# Fitting a nanobody to FliW

How can a binder grip a surface where greasy side chains sit among charged ones? It must cover the hydrophobic patches without burying polar groups that then lack a partner. That is the problem posed by this site on the flagellar assembly factor FliW from Campylobacterota. Every structure and binding effect described here is computed, and none has been measured.

The target sequence, which may be one domain of the protein: MQYQVKSTILGFESVECVELNEIDELFSTLRSCDGSVSFTLVNPYALREYSFNLPIAVRVLLDINEDSKVMVYNIAVIQDPLDESCINFLAPLIFNQDNATMAQAVLDVKNHPGLGLAEPIKKFKA

The starting binder, a 126-residue nanobody: QVQLVESGGGLVQPGGSLRLSCAASGSDPSKYVMGWYRQAPGKQRELVAHIYALGGKNYADSVKGRFTISRDNAKNTVYLQMNSLKPEDTAVYYCNELPRGLVIISGKVQYEYGSWGQGTQVTVSS

Modelled complex:
């Protein structure tokens, strides 16, 4: 499914359209609509307890209300071996399925002390 | 989309043990991030335990050290081993998929569960 980018993904300011494809319950891919940029995404709810206050600016940009159908993913930097891959839990990608818009939220570290910007996947293995 | 059936409840004395089962009808139970919940009469349904895709686990404070969540992928079944049972553990126990998108918007939790089953009654009584 394609989404309009409403606020810049950090480091990728030219990306305005993305396509989200689920691989499995843990991993998804996010590709720019022209195919020039690709991200690996992780579903945080498959790994850990994960909650945050949605920044007001993101709620406004994506027209999110309490009835909106929202998906949340985190960017992973893939490593070899795979479980050394790191996840940024402080910058979730927010998708509004109702209007096909998305944005990256940047969370305040002070208000989210249990979240790290580079946490390895192996941390969440039993 | 997933059908979940709870079983294994019953009447037990304080200090006793029970094992609850949650049978999932689906192709791959490793894709069903799972939770156990309970509801006592006149109370709201509350979280008991989660098991995540990579085997990580989370427990309510009231059951830590007494209850263990586990998964058997070969049987498409998630278990809740309940030891050292107390009268306050008396409730109907439910399993469900973990909700997607736990986001707090204007003080309201954005949270979507799958359909709830009938549950299995656990009664701890002397």
């Amino acid at each position: 499914m394609q989404y309009q980018v409403k606020s810049t993904i950090l480091g990728f300011e030219s990306v305005e359209c993305v396509e989200l494809n689920e691989i499995d319950e843990l991993f998804s891919t996010l590709r720019s609509c022209d195919g020039s940029v690709s991200f690996t995404l992780v579903n945080p709810y498959a790994l850990r307890e994960y909650s945050f206050n949605l920044p007001i600016a993101v709620r406004v940009l994506l027209d999110i209300n309490e009835d909106s159908k929202v998906m949340v993913y985190n960017i992973a930097v893939i490593q070899d071996p795979l479980d050394e891959s790191c996840i940024n839990f402080l910058a979730p990608l927010i998708f509004n399925q109702d209007n096909a818009t998305m944005a990256q939220a940047v969370l305040d570290v002070k208000n989210h002390p249990g979240l790290g910007l580079a946490e390895p996947i192996k941390k969440f293995k039993a | 989309q997933v059908q979940l059936v709870e079983s294994g409840g019953g009447l037990v004395q304080p200090g006793g043990s029970l094992r609850l089962s949650c049978a999932a009808s689906g192709s791959d139970p490793s894709k069903y991030v799972m939770g156990w919940y309970r509801q006592a009469p006149g109370k709201q349904r509350e979280l008991v335990a989660h098991i995540y895709a990579l085997g990580g686990k989370n427990y309510a404070d009231s059951v830590k050290g007494r209850f263990t969540i586990s998964r058997d992928n070969a049987k498409n079944t998630v278990y809740l081993q309940m030891n050292s049972l107390k009268p306050e553990d008396t409730a109907v126990y439910y399993c469900n998929e973990l909700p997607r998108g736990l986001v707090i918007i204007s003080g309201k939790v954005q949270y979507e569960y799958g359909s709830w089953g009938q549950g299995t009654q656990v009664t701890v009584s002397s």

Numbering runs sequentially along each chain and follows no antibody scheme. Each mutant is made from, and compared with, the running best, which at first is the starting design.

## Around the three binding loops

In CDR3, binder R100 lies against target Y73 and forms a hydrogen bond with it. What happens with R100L?

Result: Predicted binding is greatly reduced, so the starting design stays. The mutant has no reliable pose from which to read contacts. Leucine can touch a ring but its side chain cannot hydrogen bond, which suggests that this position needs polar chemistry.

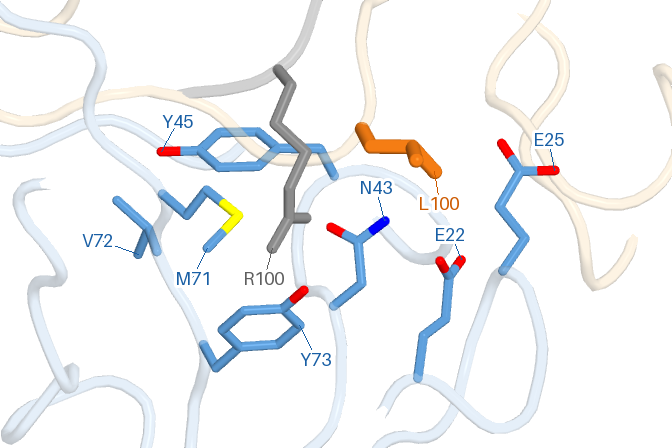
R100L laid onto the earlier pose near target E22, E25 and Y73, with the old side chain gray, the new one orange and target residues blue. Dashes in these pictures mark polar contacts in a single prediction; some don't hold up in repeat predictions, and the text doesn't count them.

Binder L54, in CDR2, nestles against target L26, L47 and K125, and its backbone bonds to that of target A126. How does L54Y fare?

Result: The swap brings a large reduction in predicted binding and is dropped. No trustworthy arrangement of the complex emerges. A space that accommodates leucine may be the wrong shape for a rigid tyrosine ring.

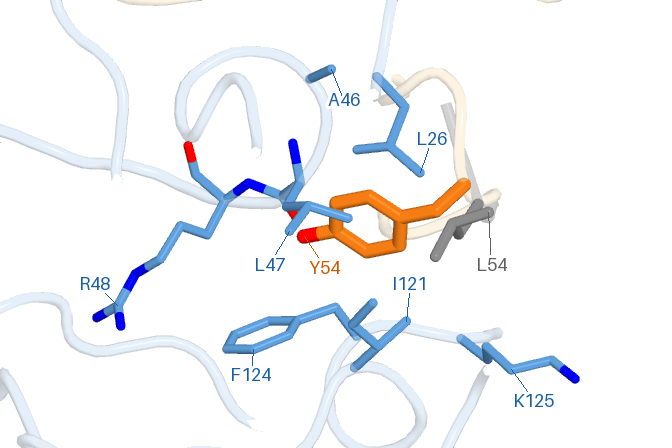
L54Y laid onto the earlier pose, among target L26, L47, F124 and K125.

Binder Y32, in CDR1, only grazes target E25. What does Y32N do?

Result: Predicted binding is sharply reduced, and tyrosine stays. The docking becomes uncertain, which so faint a contact does not explain. The ring may support the nanobody's own loops.

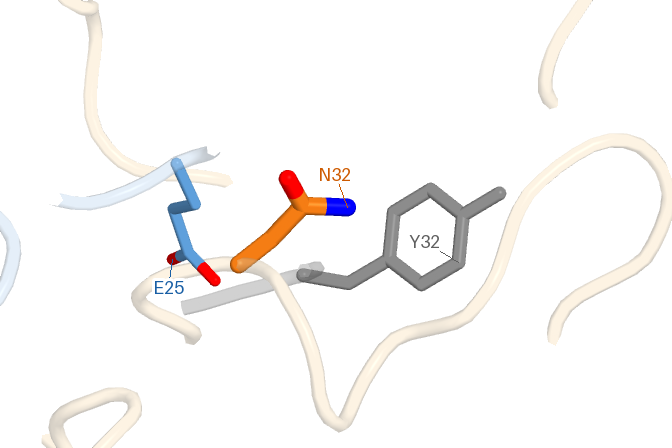
Y32N beside target E25.

Binder I105, in CDR3, rests on target L54. What comes of I105R, which trades a hydrophobic side chain for a positive one?

Result: Predicted binding is improved, and this mutant becomes the running best. R105 forms a salt bridge with target D67. Binder I104 gains backbone hydrogen bonds with target D67 and S68, and the backbone of binder S106 bonds to target E66. The charge pair probably helps settle CDR3 along this acidic loop, so one side chain can influence a whole segment.

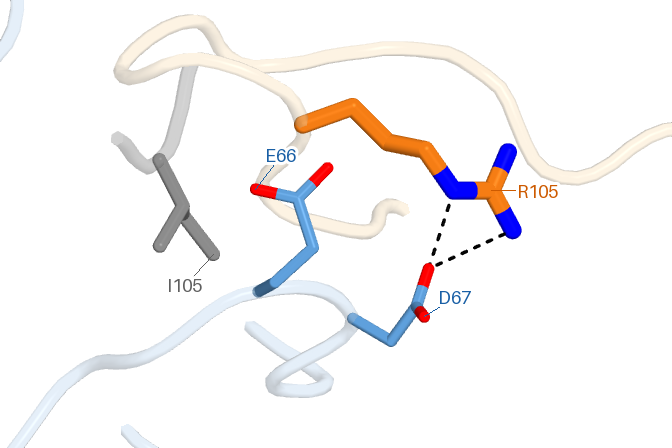
I105R near target E66 and D67, with the old binder laid onto the new pose.

Binder A53, in CDR2, touches target A46, and their backbones share a hydrogen bond. How does A53L compare?

Result: This swap improves predicted binding and joins I105R in the running best. L53 keeps both contacts with target A46. Elsewhere, binder R100 gains a salt bridge with target E25, while binder L54 loses touch with target L26. The larger side chain may seat the loops a little differently, though the local contacts alone do not explain the gain.

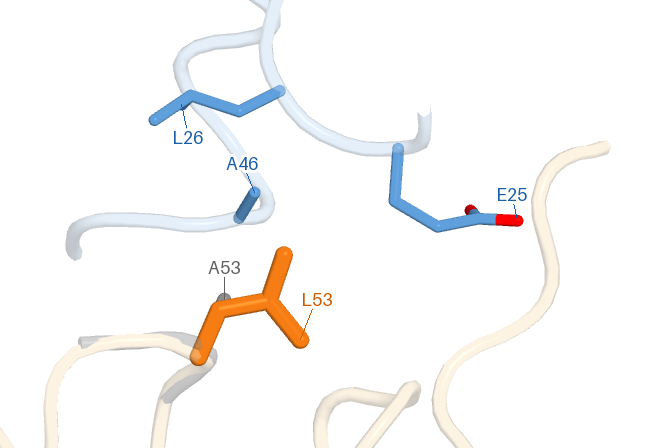
A53L with target E25, L26 and A46.

## CDR2 and the target's A46–E49 stretch

Binder L54 now lies against target L47 and K125 and keeps its backbone bond to target A126. Binder N58 touches and hydrogen bonds to target E49. What follows from L54P together with N58S?

Result: Predicted binding is heavily reduced, and neither swap is kept. The pair yields no dependable pose. Proline restricts the backbone and lacks an amide hydrogen, while serine may be too short to reach target E49. Either could be responsible.

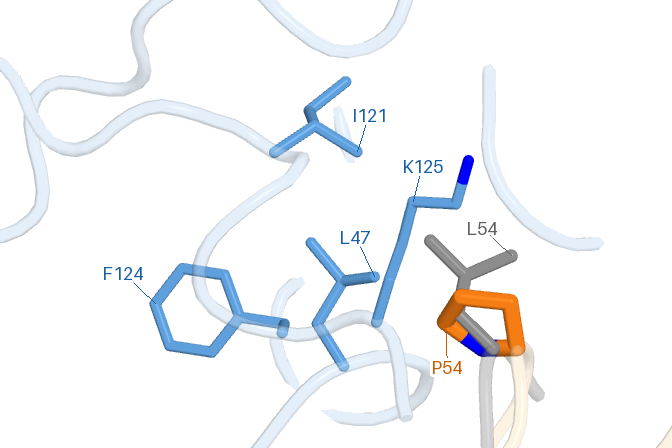
L54P laid onto the earlier pose, near target L47, I121, F124 and K125.

Binder Y52 spreads across target A46, L47, R48 and E49, hydrogen bonding to both the backbone and side chain of E49. What if Y52M is paired with L54I, at the binder position touching target L47 and K125?

Result: Here too predicted binding is greatly reduced, and the running best stands. The binder's placement is unreliable. Methionine gives up a flat ring and isoleucine branches closer to the backbone than leucine, but their effects cannot be separated.

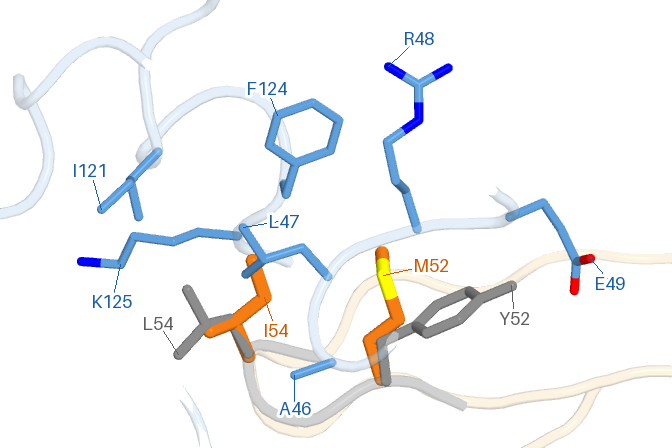
Y52M and L54I laid onto the earlier pose, with target A46 through E49, I121, F124 and K125.

How does a single swap, Y52L, affect the binder's hold on those same four target residues, A46 through E49?

Result: A large reduction in predicted binding rules it out. L52 touches only target R48 and makes no hydrogen bonds, and a new contact between binder L54 and target F124 does not compensate. Hydrophobicity alone seems insufficient, although this mutant cannot tell us whether the ring or the hydroxyl is missed more.

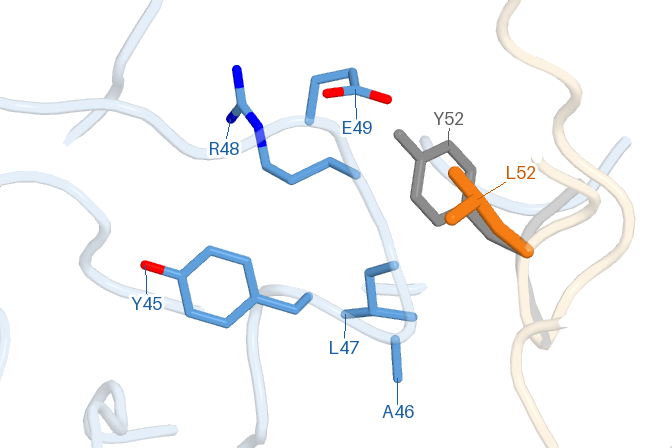
Y52L against target Y45 through E49.

Binder Y52 covers both a positive target residue, R48, and a negative one, E49. What does Y52E do there?

Result: Predicted binding is reduced by a wide margin, so tyrosine remains. No credible pose is found. Glutamate lacks the ring's broad face, and repulsion from target E49 may add to the cost.

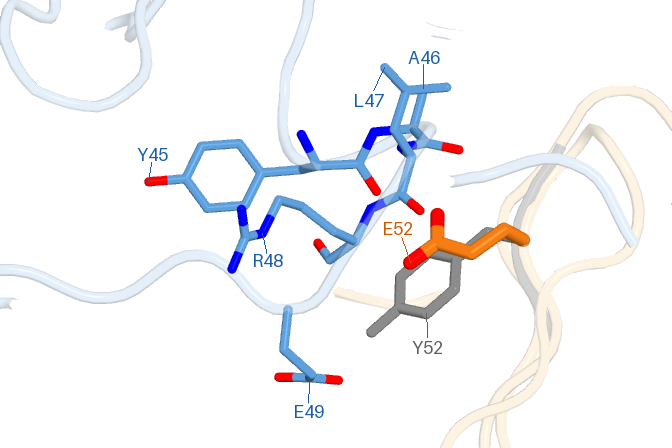
Y52E laid onto the earlier pose, beside target Y45 through E49.

## The Y45 patch and the flanks of the site

In the running best, binder L102 sits on target Y45, V70 and V72, with a backbone hydrogen bond to V70. What is the effect of L102F?

Result: Predicted binding is reduced, and leucine is retained. F102 makes the same contacts, but binder I104 no longer touches target V70. The ring may fit less comfortably and nudge its neighbor away.

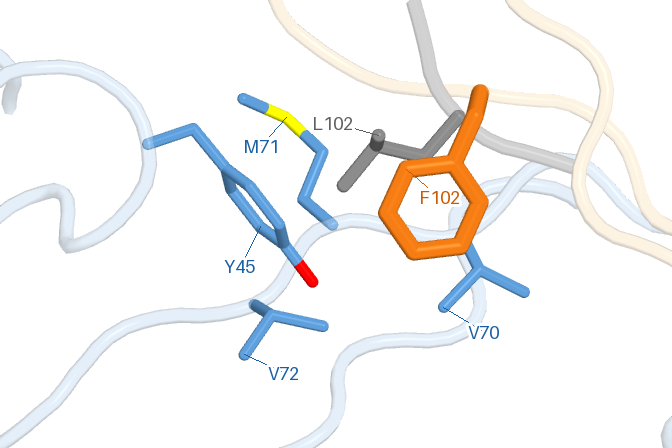
L102F with target Y45, V70, M71 and V72.

Binder G56, in CDR2, just brushes target F124 and A126, while binder Y111, in CDR3, leans on target Y45. How do G56S and Y111F fare together?

Result: Predicted binding is improved, and both swaps enter the running best. S56 hydrogen bonds to the backbone of target L47, touches target F124 and forms a backbone bond with it. F111 still leans on target Y45. The new bonds make serine a plausible contributor, but neither swap is tested alone, so the credit belongs to the pair.

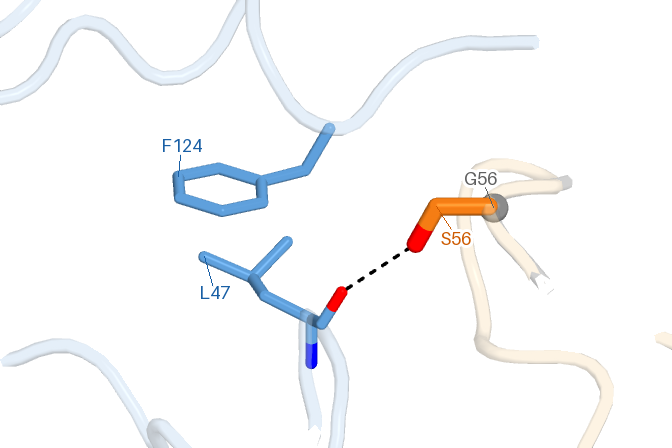
G56S beside target L47 and F124.

Binder Q110, in CDR3, has no lasting contact with the target in the running best. What does Q110E change?

Result: Predicted binding is essentially unchanged, and the swap is not adopted. E110 finds no stable partner either, so its charge probably stays exposed to water.

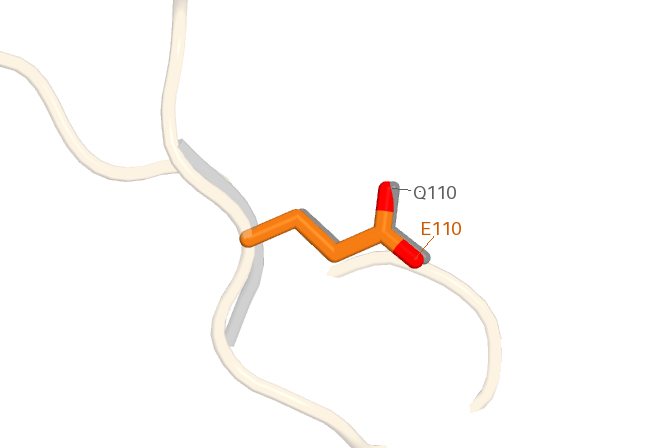
Q110E, with no target residue close enough to be drawn.

## Where CDR2 and CDR3 meet the target

Binder Y52 still covers target A46 through E49 and hydrogen bonds to E49. What happens when Y52F removes only its hydroxyl?

Result: Predicted binding stays about the same, and the running best keeps tyrosine. F52 covers the same four residues without the hydrogen bonds. Meanwhile binder H50 bonds to target E49, and binder L53 touches target L26. Taken with the leucine and glutamate mutants, this suggests that the ring matters most, with histidine perhaps standing in for the hydroxyl.

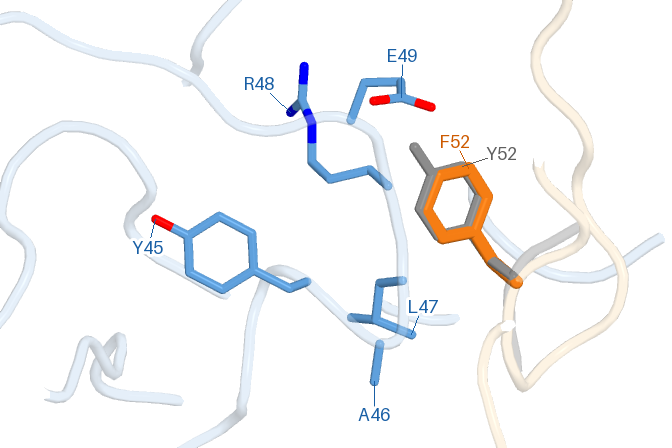
Y52F over target Y45 through E49.

Binder L102 now touches target Y45, V70, M71 and V72 and retains its backbone bond to V70. How does L102P perform alongside Y52F, over target A46 through E49?

Result: The combination reduces predicted binding and is set aside. Binder F52 keeps its coverage, and binder H50 again bonds to target E49. P102 preserves the backbone bond but loses the hydrophobic contacts, and the salt bridge from binder E112 to target K69 disappears. Since Y52F alone is neutral, proline is the likely cause.

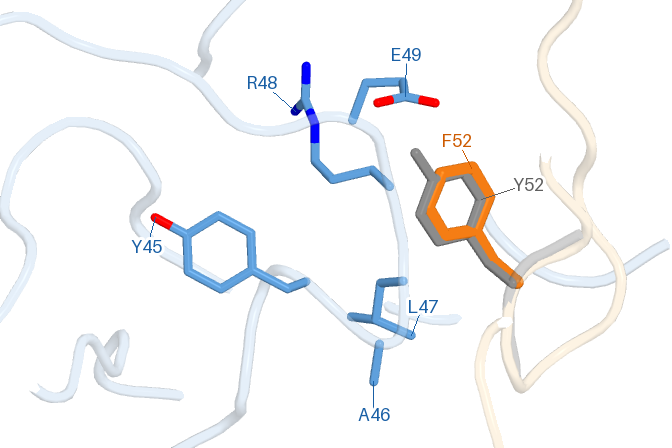
Y52F, from the mutant also carrying L102P, with target Y45 through E49.

What about combining Y52F, over target A46 through E49, with Q110E, where the binder's glutamine has no regular partner?

Result: Predicted binding is about unchanged, leaving the running best in place. Binder F52 covers the same stretch, binder H50 bonds to target E49, and binder E110 remains unengaged. These two neutral swaps appear not to help each other.

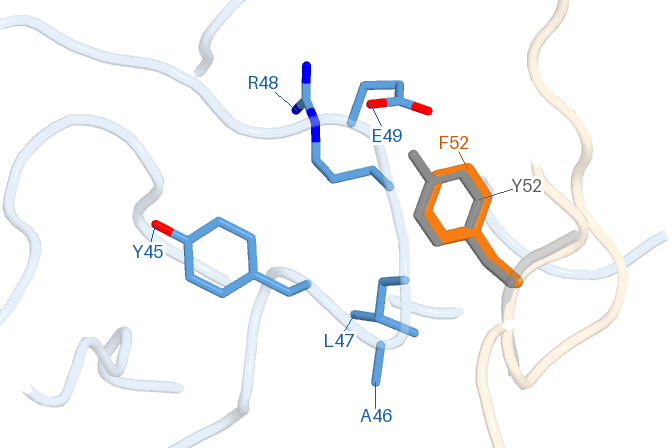
Y52F, from the mutant also carrying Q110E, with target Y45 through E49.

Binder R100 now forms salt bridges with target E22 and E25 and also lies against E25. What does R100I do?

Result: Predicted binding is greatly reduced, and arginine stays. I100 only skims target E25, both salt bridges vanish, and binder L98 loses contact with target Y45. As with R100L, a shorter, nonpolar side chain seems unable to replace arginine's polar interactions.

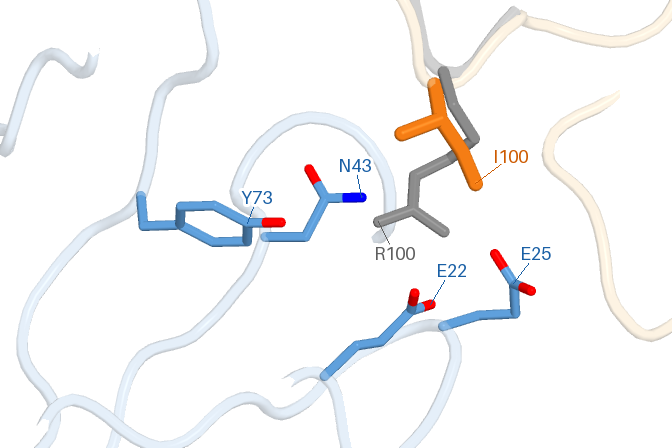
R100I near target E22, E25, N43 and Y73.

## What FliW wants from a binder

The best design overall carries A53L, G56S, I105R and Y111F. Its predicted binding is greatly improved over the start, and its interface is modelled with confidence.

Its sequence: QVQLVESGGGLVQPGGSLRLSCAASGSDPSKYVMGWYRQAPGKQRELVAHIYLLGSKNYADSVKGRFTISRDNAKNTVYLQMNSLKPEDTAVYYCNELPRGLVIRSGKVQFEYGSWGQGTQVTVSS

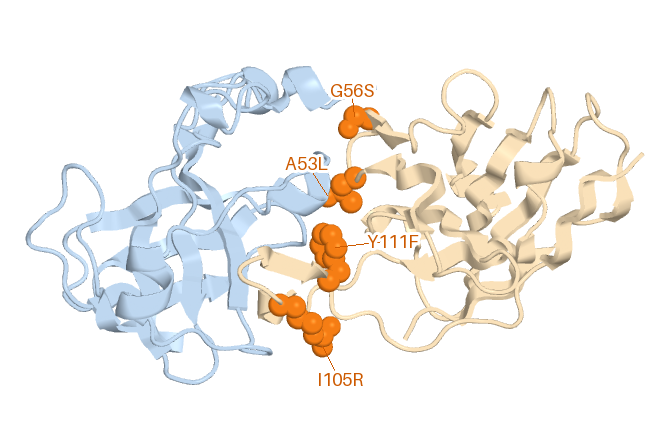
The whole final complex, with the target pale blue, the binder pale orange and side chains that differ from the start as orange spheres.

In CDR2, the predictions favor an aromatic ring at binder position 52, either tyrosine or phenylalanine, across target A46 through E49. They favor leucine at 53 against target E25 and A46, and leucine at 54 against target L47 and K125. Binder S56, which bonds to the backbone of target L47 and F124, is favored in combination with binder F111 on target Y45.

In CDR3, they favor arginines facing the target's acids, with binder 100 reaching E22 and E25 and binder 105 reaching D67. Between them, leucine at 102 suits the hydrophobic patch around target Y45, V70 and V72, while binder I104 pairs with the backbone of target D67 and S68. Binder position 110 accepts glutamine or glutamate.

The predictions argue against nonpolar replacements at binder 100, nonaromatic ones at 52, tyrosine at 54, and phenylalanine or proline at 102. Proline and isoleucine at 54 are suspect, though each was tried only with another swap. Binder Y32 is also best left alone, however little of the target it touches.